The target is a thioesterase from Bacteroidota.

Target sequence: MKNAFRHDIRVRYEETDAMGMVYYGNYARYLEVVRAEMIRAEGLSYVLMEEQGVLMPVLRMNVTYRGIAVYDDLIQAKSVVLGGIGKTITYKTELFVKDRLINESEVELIFLDRARRRPVACPAVFVTALEKFCVF

Starting antibody Fv, numbered sequentially along each chain: VH: EVQLVESGGGLVQPGGSLRLSCAASGYIADDDTIHWVRQAPGKGLEWVGMIEMAFDYTRFNPNFKDRFTISADTSKNTAYLQMNSLRAEDTAVYYCATMEYDRMSYDYWGQGTLVTVSS VL: DIQMTQSPSSLSASVGDRVTITCKSSQSLYDSNRGKEQLAWYQQKPGKAPKLLIYWASTLQSGVPSRFSGSGSGTDFTLTISSLQPEDFATYYCQQSAHHLLTFGQGTKVEIK

Co-folded model of the target and the binder:
């Protein structure tokens, strides 16, 4: 992915089951870490967005499990934004361990005005920060 | 709805080798695992190891000191337990069982195959 | 390693009796990933493979009679047979799957009085 944001995640013991494999539900938590770190790398945060009265609930998530991660693996994430950023944003994320693809996903979120409980456009400062990761 | 059939047991001399097979019929979910569990005569159950067949991931009870390996042939829906350097204390009934991913419990078991190690 | 200790190691009982078997682990069996106690109970009859009775400490496996129940959390677990039937004379095992290495209790033999 040409414009990918990159982030590494060390698998912790608590994220694995008795067989030493990452519990499949924890991949959603890794995906959230990657999204949060993407905006943090641009000097912003989801906390700042919430202070402006905008929430980002997940609308849909599609995860394909292609391999196994185990305790103390280094997960190398690569993430892009698919298309433009409007009332929704879609992340495509690939996770690797030792250059093997273990997980791929698409996560769509919606921007929601907390007070009015309506969809809203992503605030402009966040659009500007994330545009470099967009692929069309 | 899954049936497991072990085979390959028998009498073997100390120091010998055997390969046990666990043939599965029916569907095994991609995230379920196949385990080997043994039971010496008059004794309890002991976990030997496991394989996750879709990604060829294995774990073992360290008590077997690298003498045992587990493999699979996904085209035959079959797991294998290779046992080397067998000792008298390895005499047991060897079961294969499927572990359901969320419950982490053995929902299907084979009938077991007897391995006897004696001179 | 997690030690799993069952009590009693054997018992004699009559048809119709209430039977209680305990299983104690050396560490908590709570699995925070799945939000469940990872403790299962199995029944084994002579010459047969074990049969799953209870998973998640208290959830009855499909097809298992309702006279079987499980309870407990953390380190202390109980299997109860409310009214023992002739087909219930067997050996019972608890099993933990919260921690590597997967381990079983030593078994409890339930015999006819």
């Amino acid at each position: 992915m040409k414009n990918a944001f990159r982030h590494d995640i060390r698998v912790r013991y608590e994220e694995t089951d008795a067989m030493g494999m990452v519990y499949y539900g924890n991949y959603a938590r890794y995906l959230e870490v990657v999204r949060a770190e993407m905006i943090r790398a641009e000097g912003l945060s989801y906390v700042l967005m919430e202070e402006q009265g905008v929430l980002m609930p997940v609308l849909r998530m599609n995860v394909t499990y292609r391999g196994i991660a185990v305790y103390d693996d280094l997960i190398q994430a690569k993430s892009v934004v698919l298309g433009g950023i409007g009332k929704t944003i879609t992340y495509k994320t690939e996770l690797f361990v030792k250059d093997r693809l273990i997980n791929e996903s698409e996560v769509e979120l919606i921007f929601l005005d907390r007070a009015r409980r309506r969809p809203v456009a992503c605030p402009a400062v966040f659009v500007t920060a994330l545009e470099k990761f967009c692929v069309f | 709805e899954v049936q497991l059939v072990e085979s390959g047991g028998g009498l073997v001399q100390p120091g010998g080798s055997l390969r046990l097979s666990c043939a599965a019929s029916g569907y095994i979910a991609d995230d379920d695992t196949i385990h080997w569990v043994r039971q010496a005569p008059g004794k309890g159950l002991e976990w030997v190891g496991m394989i996750e067949m879709a990604f060829d991931y294995t774990r073992f009870n360290p008590n077997f000191k690298d003498r045992f390996t587990i493999s699979a042939d996904t085209s035959k829906n079959t797991a294998y337990l290779q046992m080397n350097s067998l000792r008298a204390e390895d005499t047991a009934v060897y079961y294969c069982a499927t572990m359901e991913y969320d419950r982490m419990s053995y929902d299907y078991w084979g009938q077991g195959t007897l391995v006897t190690v004696s001179s | 390693d997690i030690q799993m200790t069952q009590s009693p190691s054997s018992l004699s009982a009559s048809v119709g009796d209430r039977v209680t078997i305990t299983c104690k682990s050396s560490q908590s069996l709570y699995d925070s990933n799945r939000g469940k106690e990872q403790l299962a109970w199995y029944q084994q009859k002579p010459g047969k493979a074990p049969k799953l009775l209870i998973y998640w400490a208290s959830t009855l496996q499909s097809g298992v009679p309702s006279r079987f129940s499980g309870s407990g959390s953390g380190t202390d677990f109980t299997l109860t047979i409310s009214s023992l039937q002739p087909e219930d004379f067997a050996t019972y095992y608890c099993q933990q799957s919260a921690h590597h290495l997967l381990t079983f209790g030593q078994g409890t033999k339930v015999e006819i009085k």

Every structure and binding effect here is computed, not measured.

## Mutant 1

VH Tyr57 hydrogen-bonds to the target's Met19 backbone and rests against its Met21, Ile68 and Val70. VL Arg34 forms a salt bridge with target Asp17 and touches Tyr23. How would Tyr57 to Asn plus Arg34 to Ala change the interaction?

Prediction: It would weaken it greatly. No reliable pose emerges, perhaps because a ring and a charge pair disappear together.

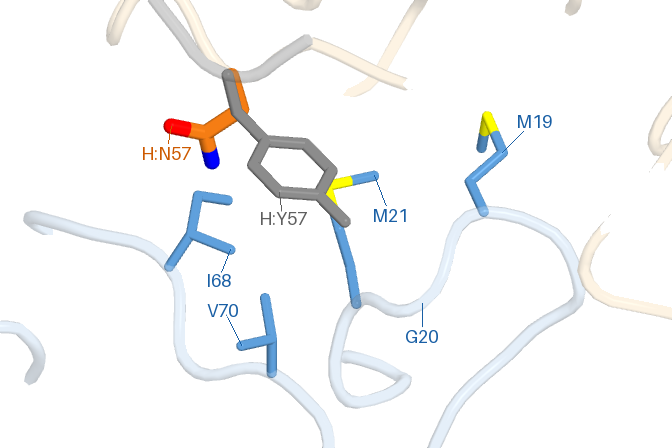
VH Tyr57 (gray) to Asn (orange), overlaid on the parent pose near target Met19, Met21, Ile68 and Val70 (blue). In every panel, a dashed line is a polar contact in that particular model; the discussion ignores those that don't recur across predictions.

## Mutant 2

VH Arg59 lies against target Met19 and hydrogen-bonds to its backbone. VH Asp102 grazes target Tyr23 and Tyr24, and VL Ser97 grazes target Ala18. Good or bad for binding: Arg59 to Ile, Asp102 to Thr and Ser97 to Asn?

Prediction: Very bad. The pose is uncertain. Losing arginine's hydrogen bond is one possible cause.

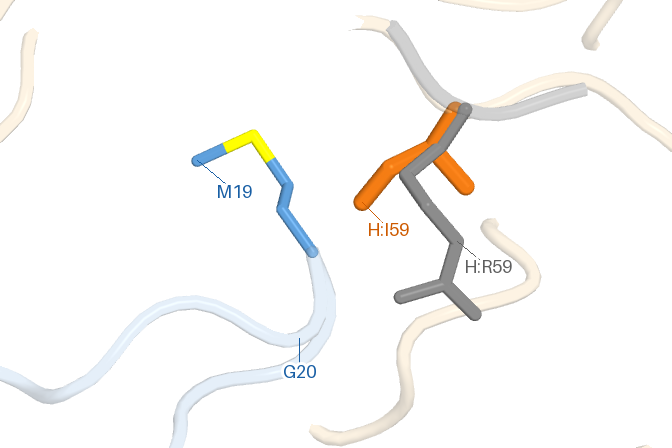
VH Arg59 to Ile, overlaid near target Met19 and Gly20.

## Mutant 3

VL Arg34 pairs with target Asp17, while VL His100 touches target Ala18 and hydrogen-bonds to its backbone. Should you prioritize Arg34 to Ala with His100 to Arg?

Prediction: No, binding falls. Ala34 still touches target Tyr23, and Arg100 meets target Tyr13 and Ala18 and hydrogen-bonds to Thr16. These contacts apparently cannot replace the lost salt bridge and backbone bond.

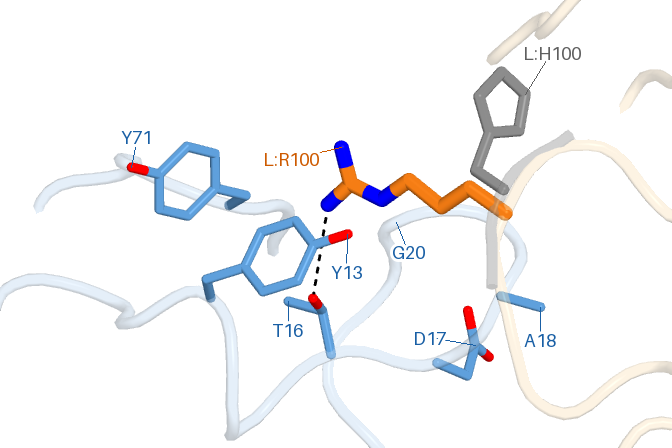
VL His100 to Arg, near target Tyr13, Thr16 and Ala18.

## Mutant 4

VH Tyr57 and Arg59 both contact target Met19. VH Tyr101 sits against target Tyr23 and Tyr24, hydrogen-bonding to the latter's backbone. What would Tyr57 to Met, Arg59 to Tyr and Tyr101 to Asn do to binding?

Prediction: They would weaken it sharply. No convincing complex forms, and the three effects cannot be separated.

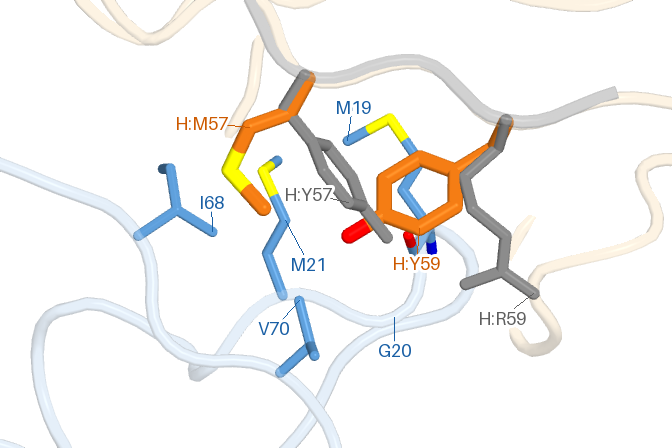
VH Tyr57 to Met and Arg59 to Tyr, overlaid near target Met19, Met21 and Ile68.

## Mutant 5

VH Thr33 touches target Met19. Is Thr33 to Val good or bad for binding?

Prediction: Neither, so the parent sequence stays. Similarly sized valine keeps the contact, suggesting that threonine's hydroxyl is dispensable.

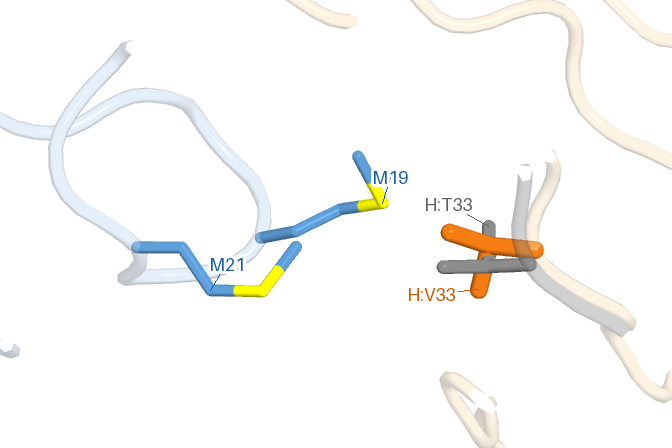
VH Thr33 to Val, near target Met19 and Met21.

## Mutant 6

VH Tyr57 covers target Met21, Ile68 and Val70. VL Asn33 touches target Tyr23 and hydrogen-bonds to Asn26 and the Glu14 backbone. Is Tyr57 to Lys with Asn33 to Tyr worth prioritizing?

Prediction: No, binding falls steeply. The pose is unresolved. Lysine probably suits the hydrophobic patch poorly, and tyrosine may crowd asparagine's polar site.

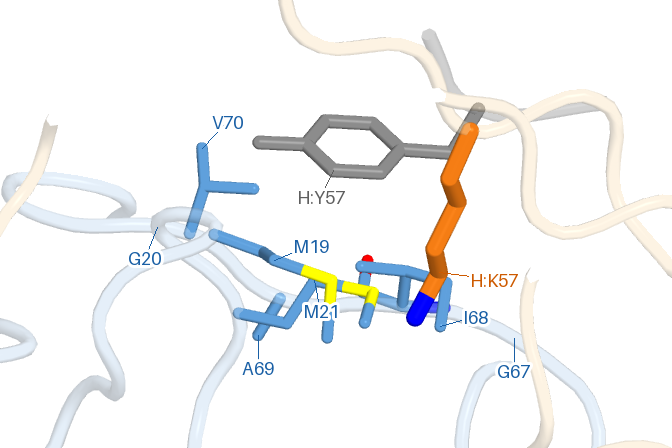
VH Tyr57 to Lys, overlaid near target Met21, Ile68 and Val70.

## Mutant 7

VH Tyr57 hydrogen-bonds to target Met19, and VL His99 brushes target Ala18. How would Tyr57 to Phe with His99 to Tyr change the interaction?

Prediction: It would strengthen it, and both mutations join the parent sequence. Phe57 loses the hydrogen bond but still covers target Met21, Ile68 and Val70, so the ring seems to be what matters. Tyr99 only brushes Ala18, and the contacts don't explain the gain.

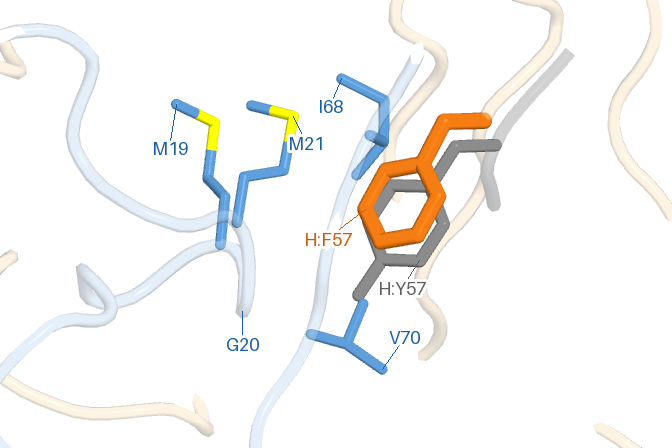
VH Tyr57 to Phe, near target Met19, Met21, Ile68 and Val70.

## Mutant 8

VH Phe55 lies along target loop residues Arg66, Gly67 and Ile68. Good or bad for binding: Phe55 to Trp?

Prediction: Very bad. Tryptophan keeps Gly67 and Ile68 but trades Arg66 for target Arg100 and Ile102. In this parent sequence, the larger ring may shift how the antibody sits.

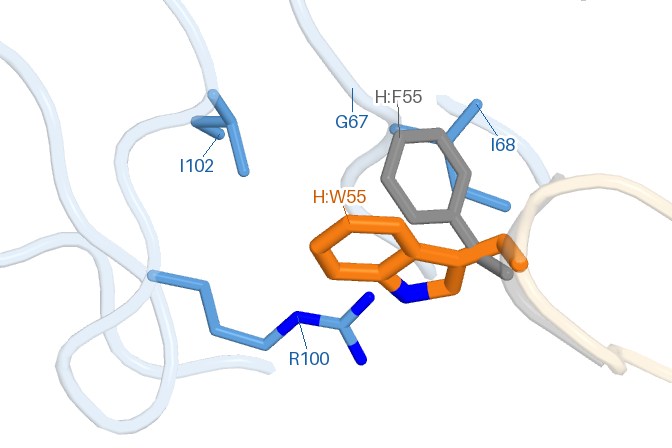
VH Phe55 to Trp, with the parent overlaid on the new pose, near target Gly67, Ile68, Arg100 and Ile102.

## Mutant 9

VL Asn33 now hydrogen-bonds to target Asn26 and the Glu14 and Thr16 backbones. Should you prioritize Asn33 to Glu?

Prediction: No, binding drops sharply. No dependable pose appears. Glutamate lacks asparagine's hydrogen-bond donor and may be repelled by this acidic target loop.

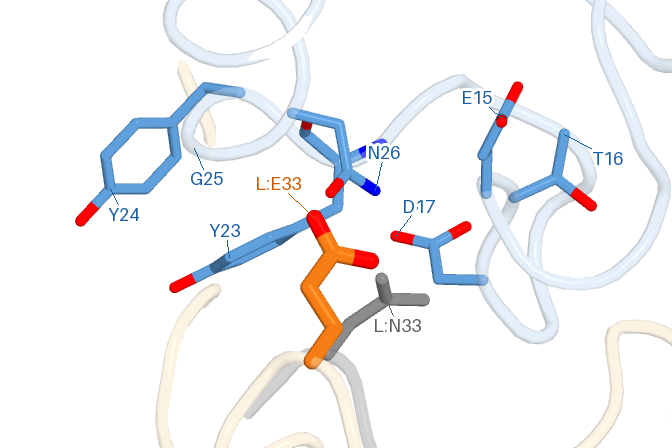
VL Asn33 to Glu, overlaid near target Glu15, Thr16, Asp17 and Asn26.

## Mutant 10

VH Tyr101 contacts target Tyr23 and Tyr24, and VL Arg34 pairs with target Asp17. How would Tyr101 to Trp plus Arg34 to Asn affect binding?

Prediction: It would be much weaker. The antibody cannot be placed reliably. Extra bulk, the missing charge or both could be responsible.

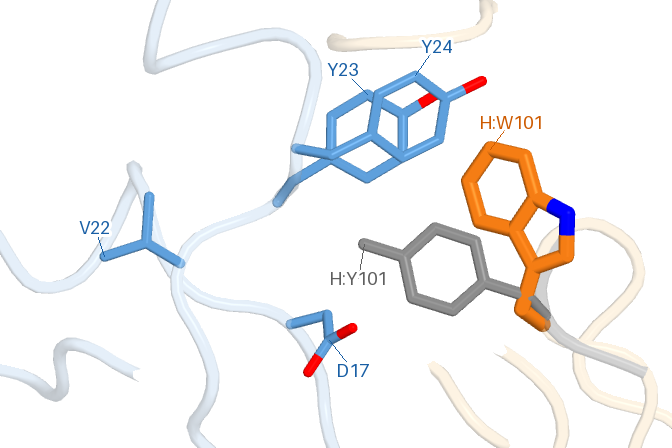
VH Tyr101 to Trp, overlaid near target Asp17, Tyr23 and Tyr24.

## Mutant 11

VH Asp102 only just reaches target Tyr23 and Tyr24. Is Asp102 to Glu good or bad for binding?

Prediction: Neither, and the parent sequence stands. The longer side chain touches and hydrogen-bonds to both tyrosines, but the cost of pulling its charge from water may cancel the benefit.

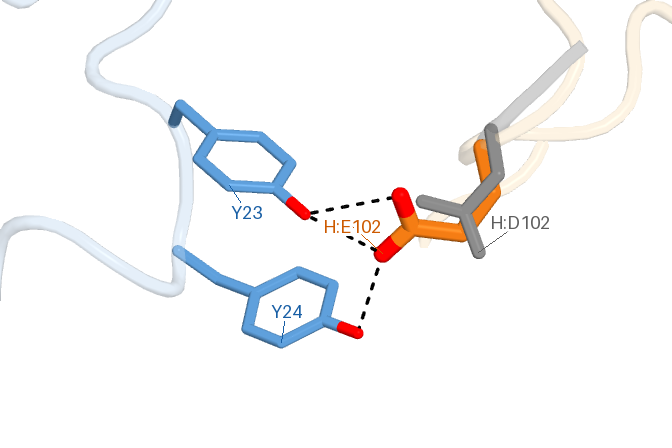
VH Asp102 to Glu, near target Tyr23 and Tyr24.

## Mutant 12

VH Arg59 hydrogen-bonds to the target's Met19 backbone. Does Arg59 to Trp deserve priority?

Prediction: No, binding falls a long way. No clear pose results. As with isoleucine and tyrosine here, the replacement probably cannot mimic arginine's long, flexible reach to the backbone.

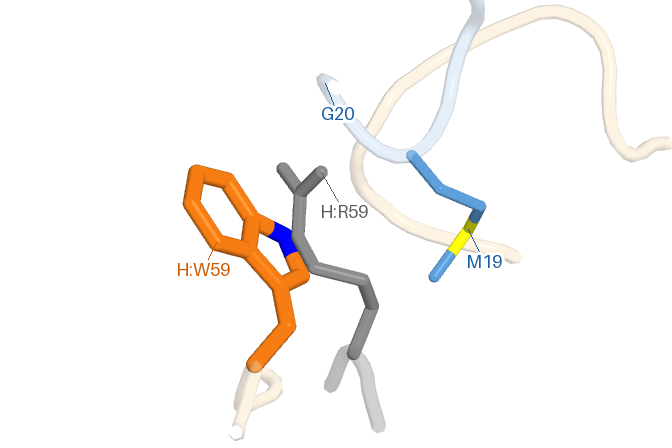
VH Arg59 to Trp, near target Met19 and Gly20.

## Mutant 13

VH Phe57 covers target Met21, Ile68 and Val70, VH Arg59 holds target Met19, and VL Leu102 skims target Ala18. How would Phe57 to Leu, Arg59 to Leu and Leu102 to Asn change the interaction?

Prediction: They would weaken it severely. The pose is doubtful. Losing Arg59 could be enough, so this says little about leucine at 57.

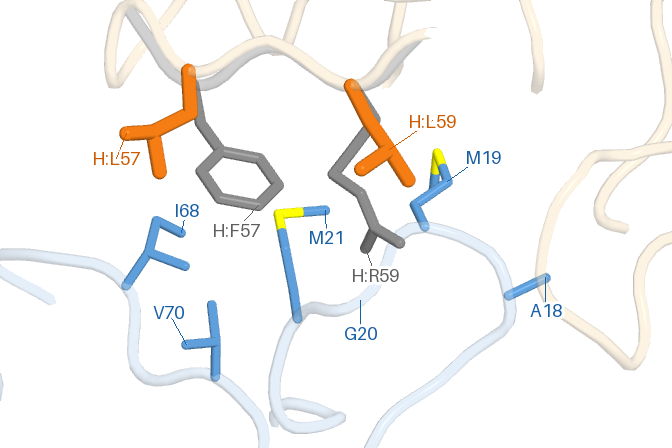
VH Phe57 to Leu and Arg59 to Leu, overlaid near target Met19, Met21 and Ile68.

## Mutant 14

VH Asp31 has no consistent target contact. Good or bad for binding: Asp31 to Phe?

Prediction: Good, and it enters the parent sequence. The ring meets target Tyr24, Tyr65 and Ile68, probably burying more hydrophobic surface. VH Tyr101 also gains contact with target Met21 and swaps its hydrogen bond from Tyr24 to Asp17.

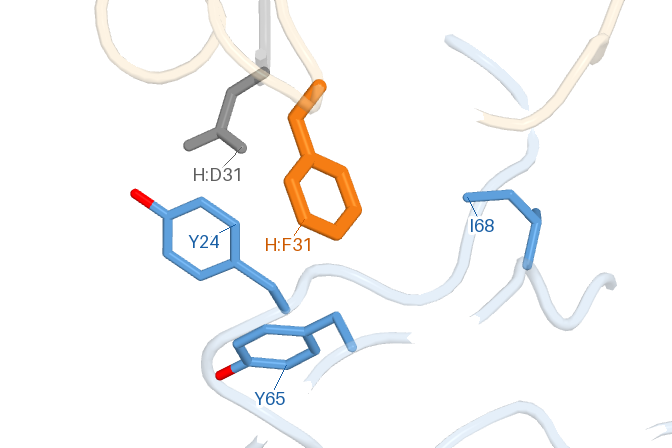
VH Asp31 to Phe, near target Tyr24, Tyr65 and Ile68.

## Mutant 15

VH Glu52 now lacks a stable contact, VH Phe55 spans target Tyr65 through Ile68, and VH Asp102 hydrogen-bonds to target Tyr24. Should you prioritize combining Glu52 to Leu, Phe55 to Trp and Asp102 to Glu?

Prediction: Yes, binding rises, and all three join the parent sequence. Leu52 touches target Met21, Trp55 keeps phenylalanine's contacts and hydrogen-bonds to the target's Arg66 backbone, and Glu102 bonds to target Tyr23 and Tyr24. Tryptophan fared badly earlier, so Leu52 or the inherited Phe31 may help seat it, though no mutant isolates this.

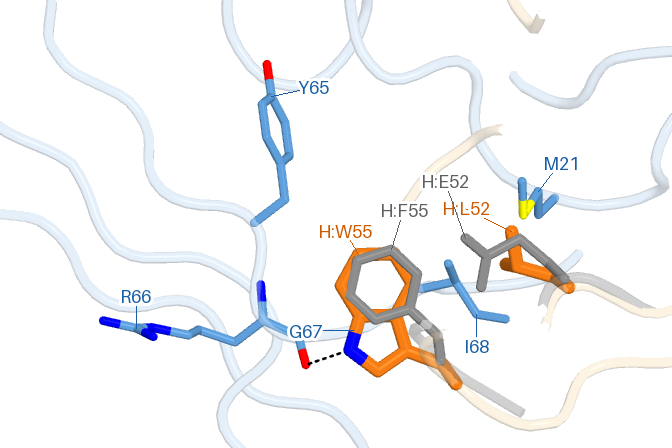
VH Phe55 to Trp and Glu52 to Leu, near target Met21 and Tyr65 through Ile68.

## Mutant 16

VH Phe31 and Tyr101 both touch target Met21 and Tyr24, while VL Asn33 hydrogen-bonds to target Thr16 and Asn26. What would Phe31 to Gln, Tyr101 to Ser and Asn33 to Met do to binding?

Prediction: They would weaken it greatly. Gln31 merely grazes target Tyr24 and Tyr65, Ser101 makes no lasting contact, and Met33 touches target Thr16, Asp17 and Tyr23 without hydrogen bonds. Lost rings and polar bonds may both contribute.

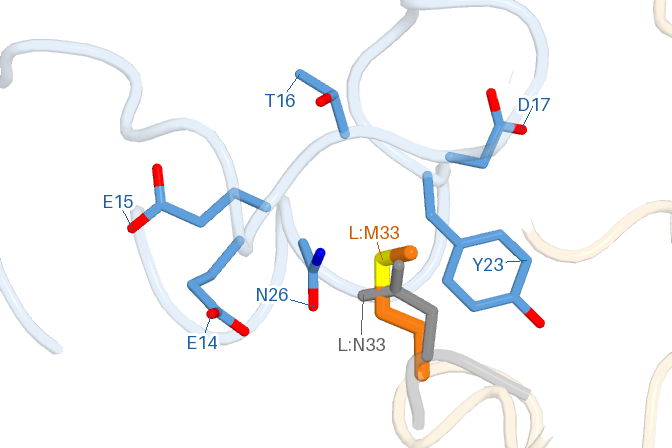
VL Asn33 to Met, near target Thr16, Asp17, Tyr23 and Asn26.

## Mutant 17

VL Gly35 makes no regular contact with the target. Is Gly35 to Lys good or bad for binding?

Prediction: Neither, so glycine stays. A few contacts shift elsewhere, but lysine seems too distant to engage the target.

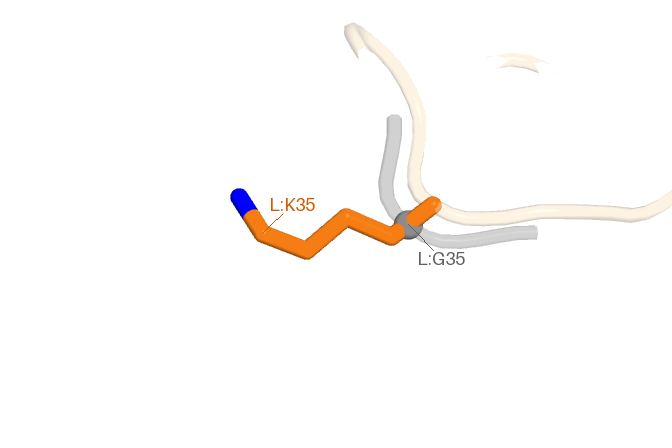
VL Gly35 to Lys, with no target residue close enough to show.

## What this target wants

The best design is mutant 15, predicted to bind far better than the start. It carries VH Phe31, Leu52, Trp55, Phe57 and Glu102, plus VL Tyr99.

Final sequence: VH: EVQLVESGGGLVQPGGSLRLSCAASGYIADFDTIHWVRQAPGKGLEWVGMILMAWDFTRFNPNFKDRFTISADTSKNTAYLQMNSLRAEDTAVYYCATMEYERMSYDYWGQGTLVTVSS VL: DIQMTQSPSSLSASVGDRVTITCKSSQSLYDSNRGKEQLAWYQQKPGKAPKLLIYWASTLQSGVPSRFSGSGSGTDFTLTISSLQPEDFATYYCQQSAYHLLTFGQGTKVEIK

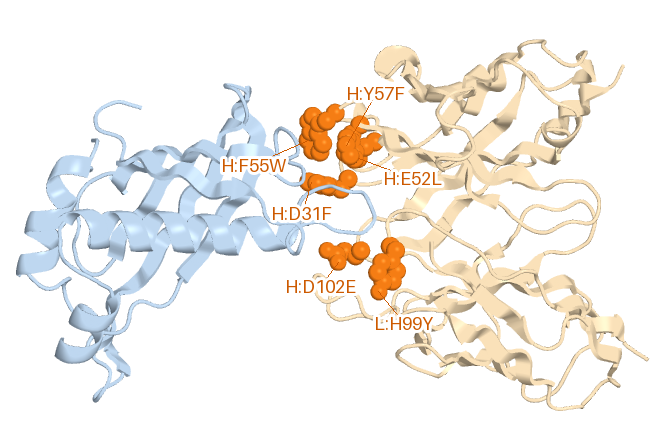
The final complex, with the target pale blue, the binder pale orange and mutated side chains as orange spheres.

The predictions favor aromatic rings at VH 31, 55, 57 and 101, covering target Met21, Tyr23, Tyr24, Tyr65 through Ile68, and Val70. VH Leu52 adds to this hydrophobic face, while VH Thr33, Met50, Met99 and Met104 surround target Met19.

They also favor keeping three polar anchors: VH Arg59 for the target's Met19 backbone, VL Asn33 for target Thr16 and Asn26, and VL Arg34 for target Asp17, although Arg34 is never mutated alone. VH Trp55 and Glu102 are favored only in combination with Leu52 and Phe31. Avoid an acid at VL 33, hydrophobic replacements for VH Arg59, and trading the rings for polar side chains.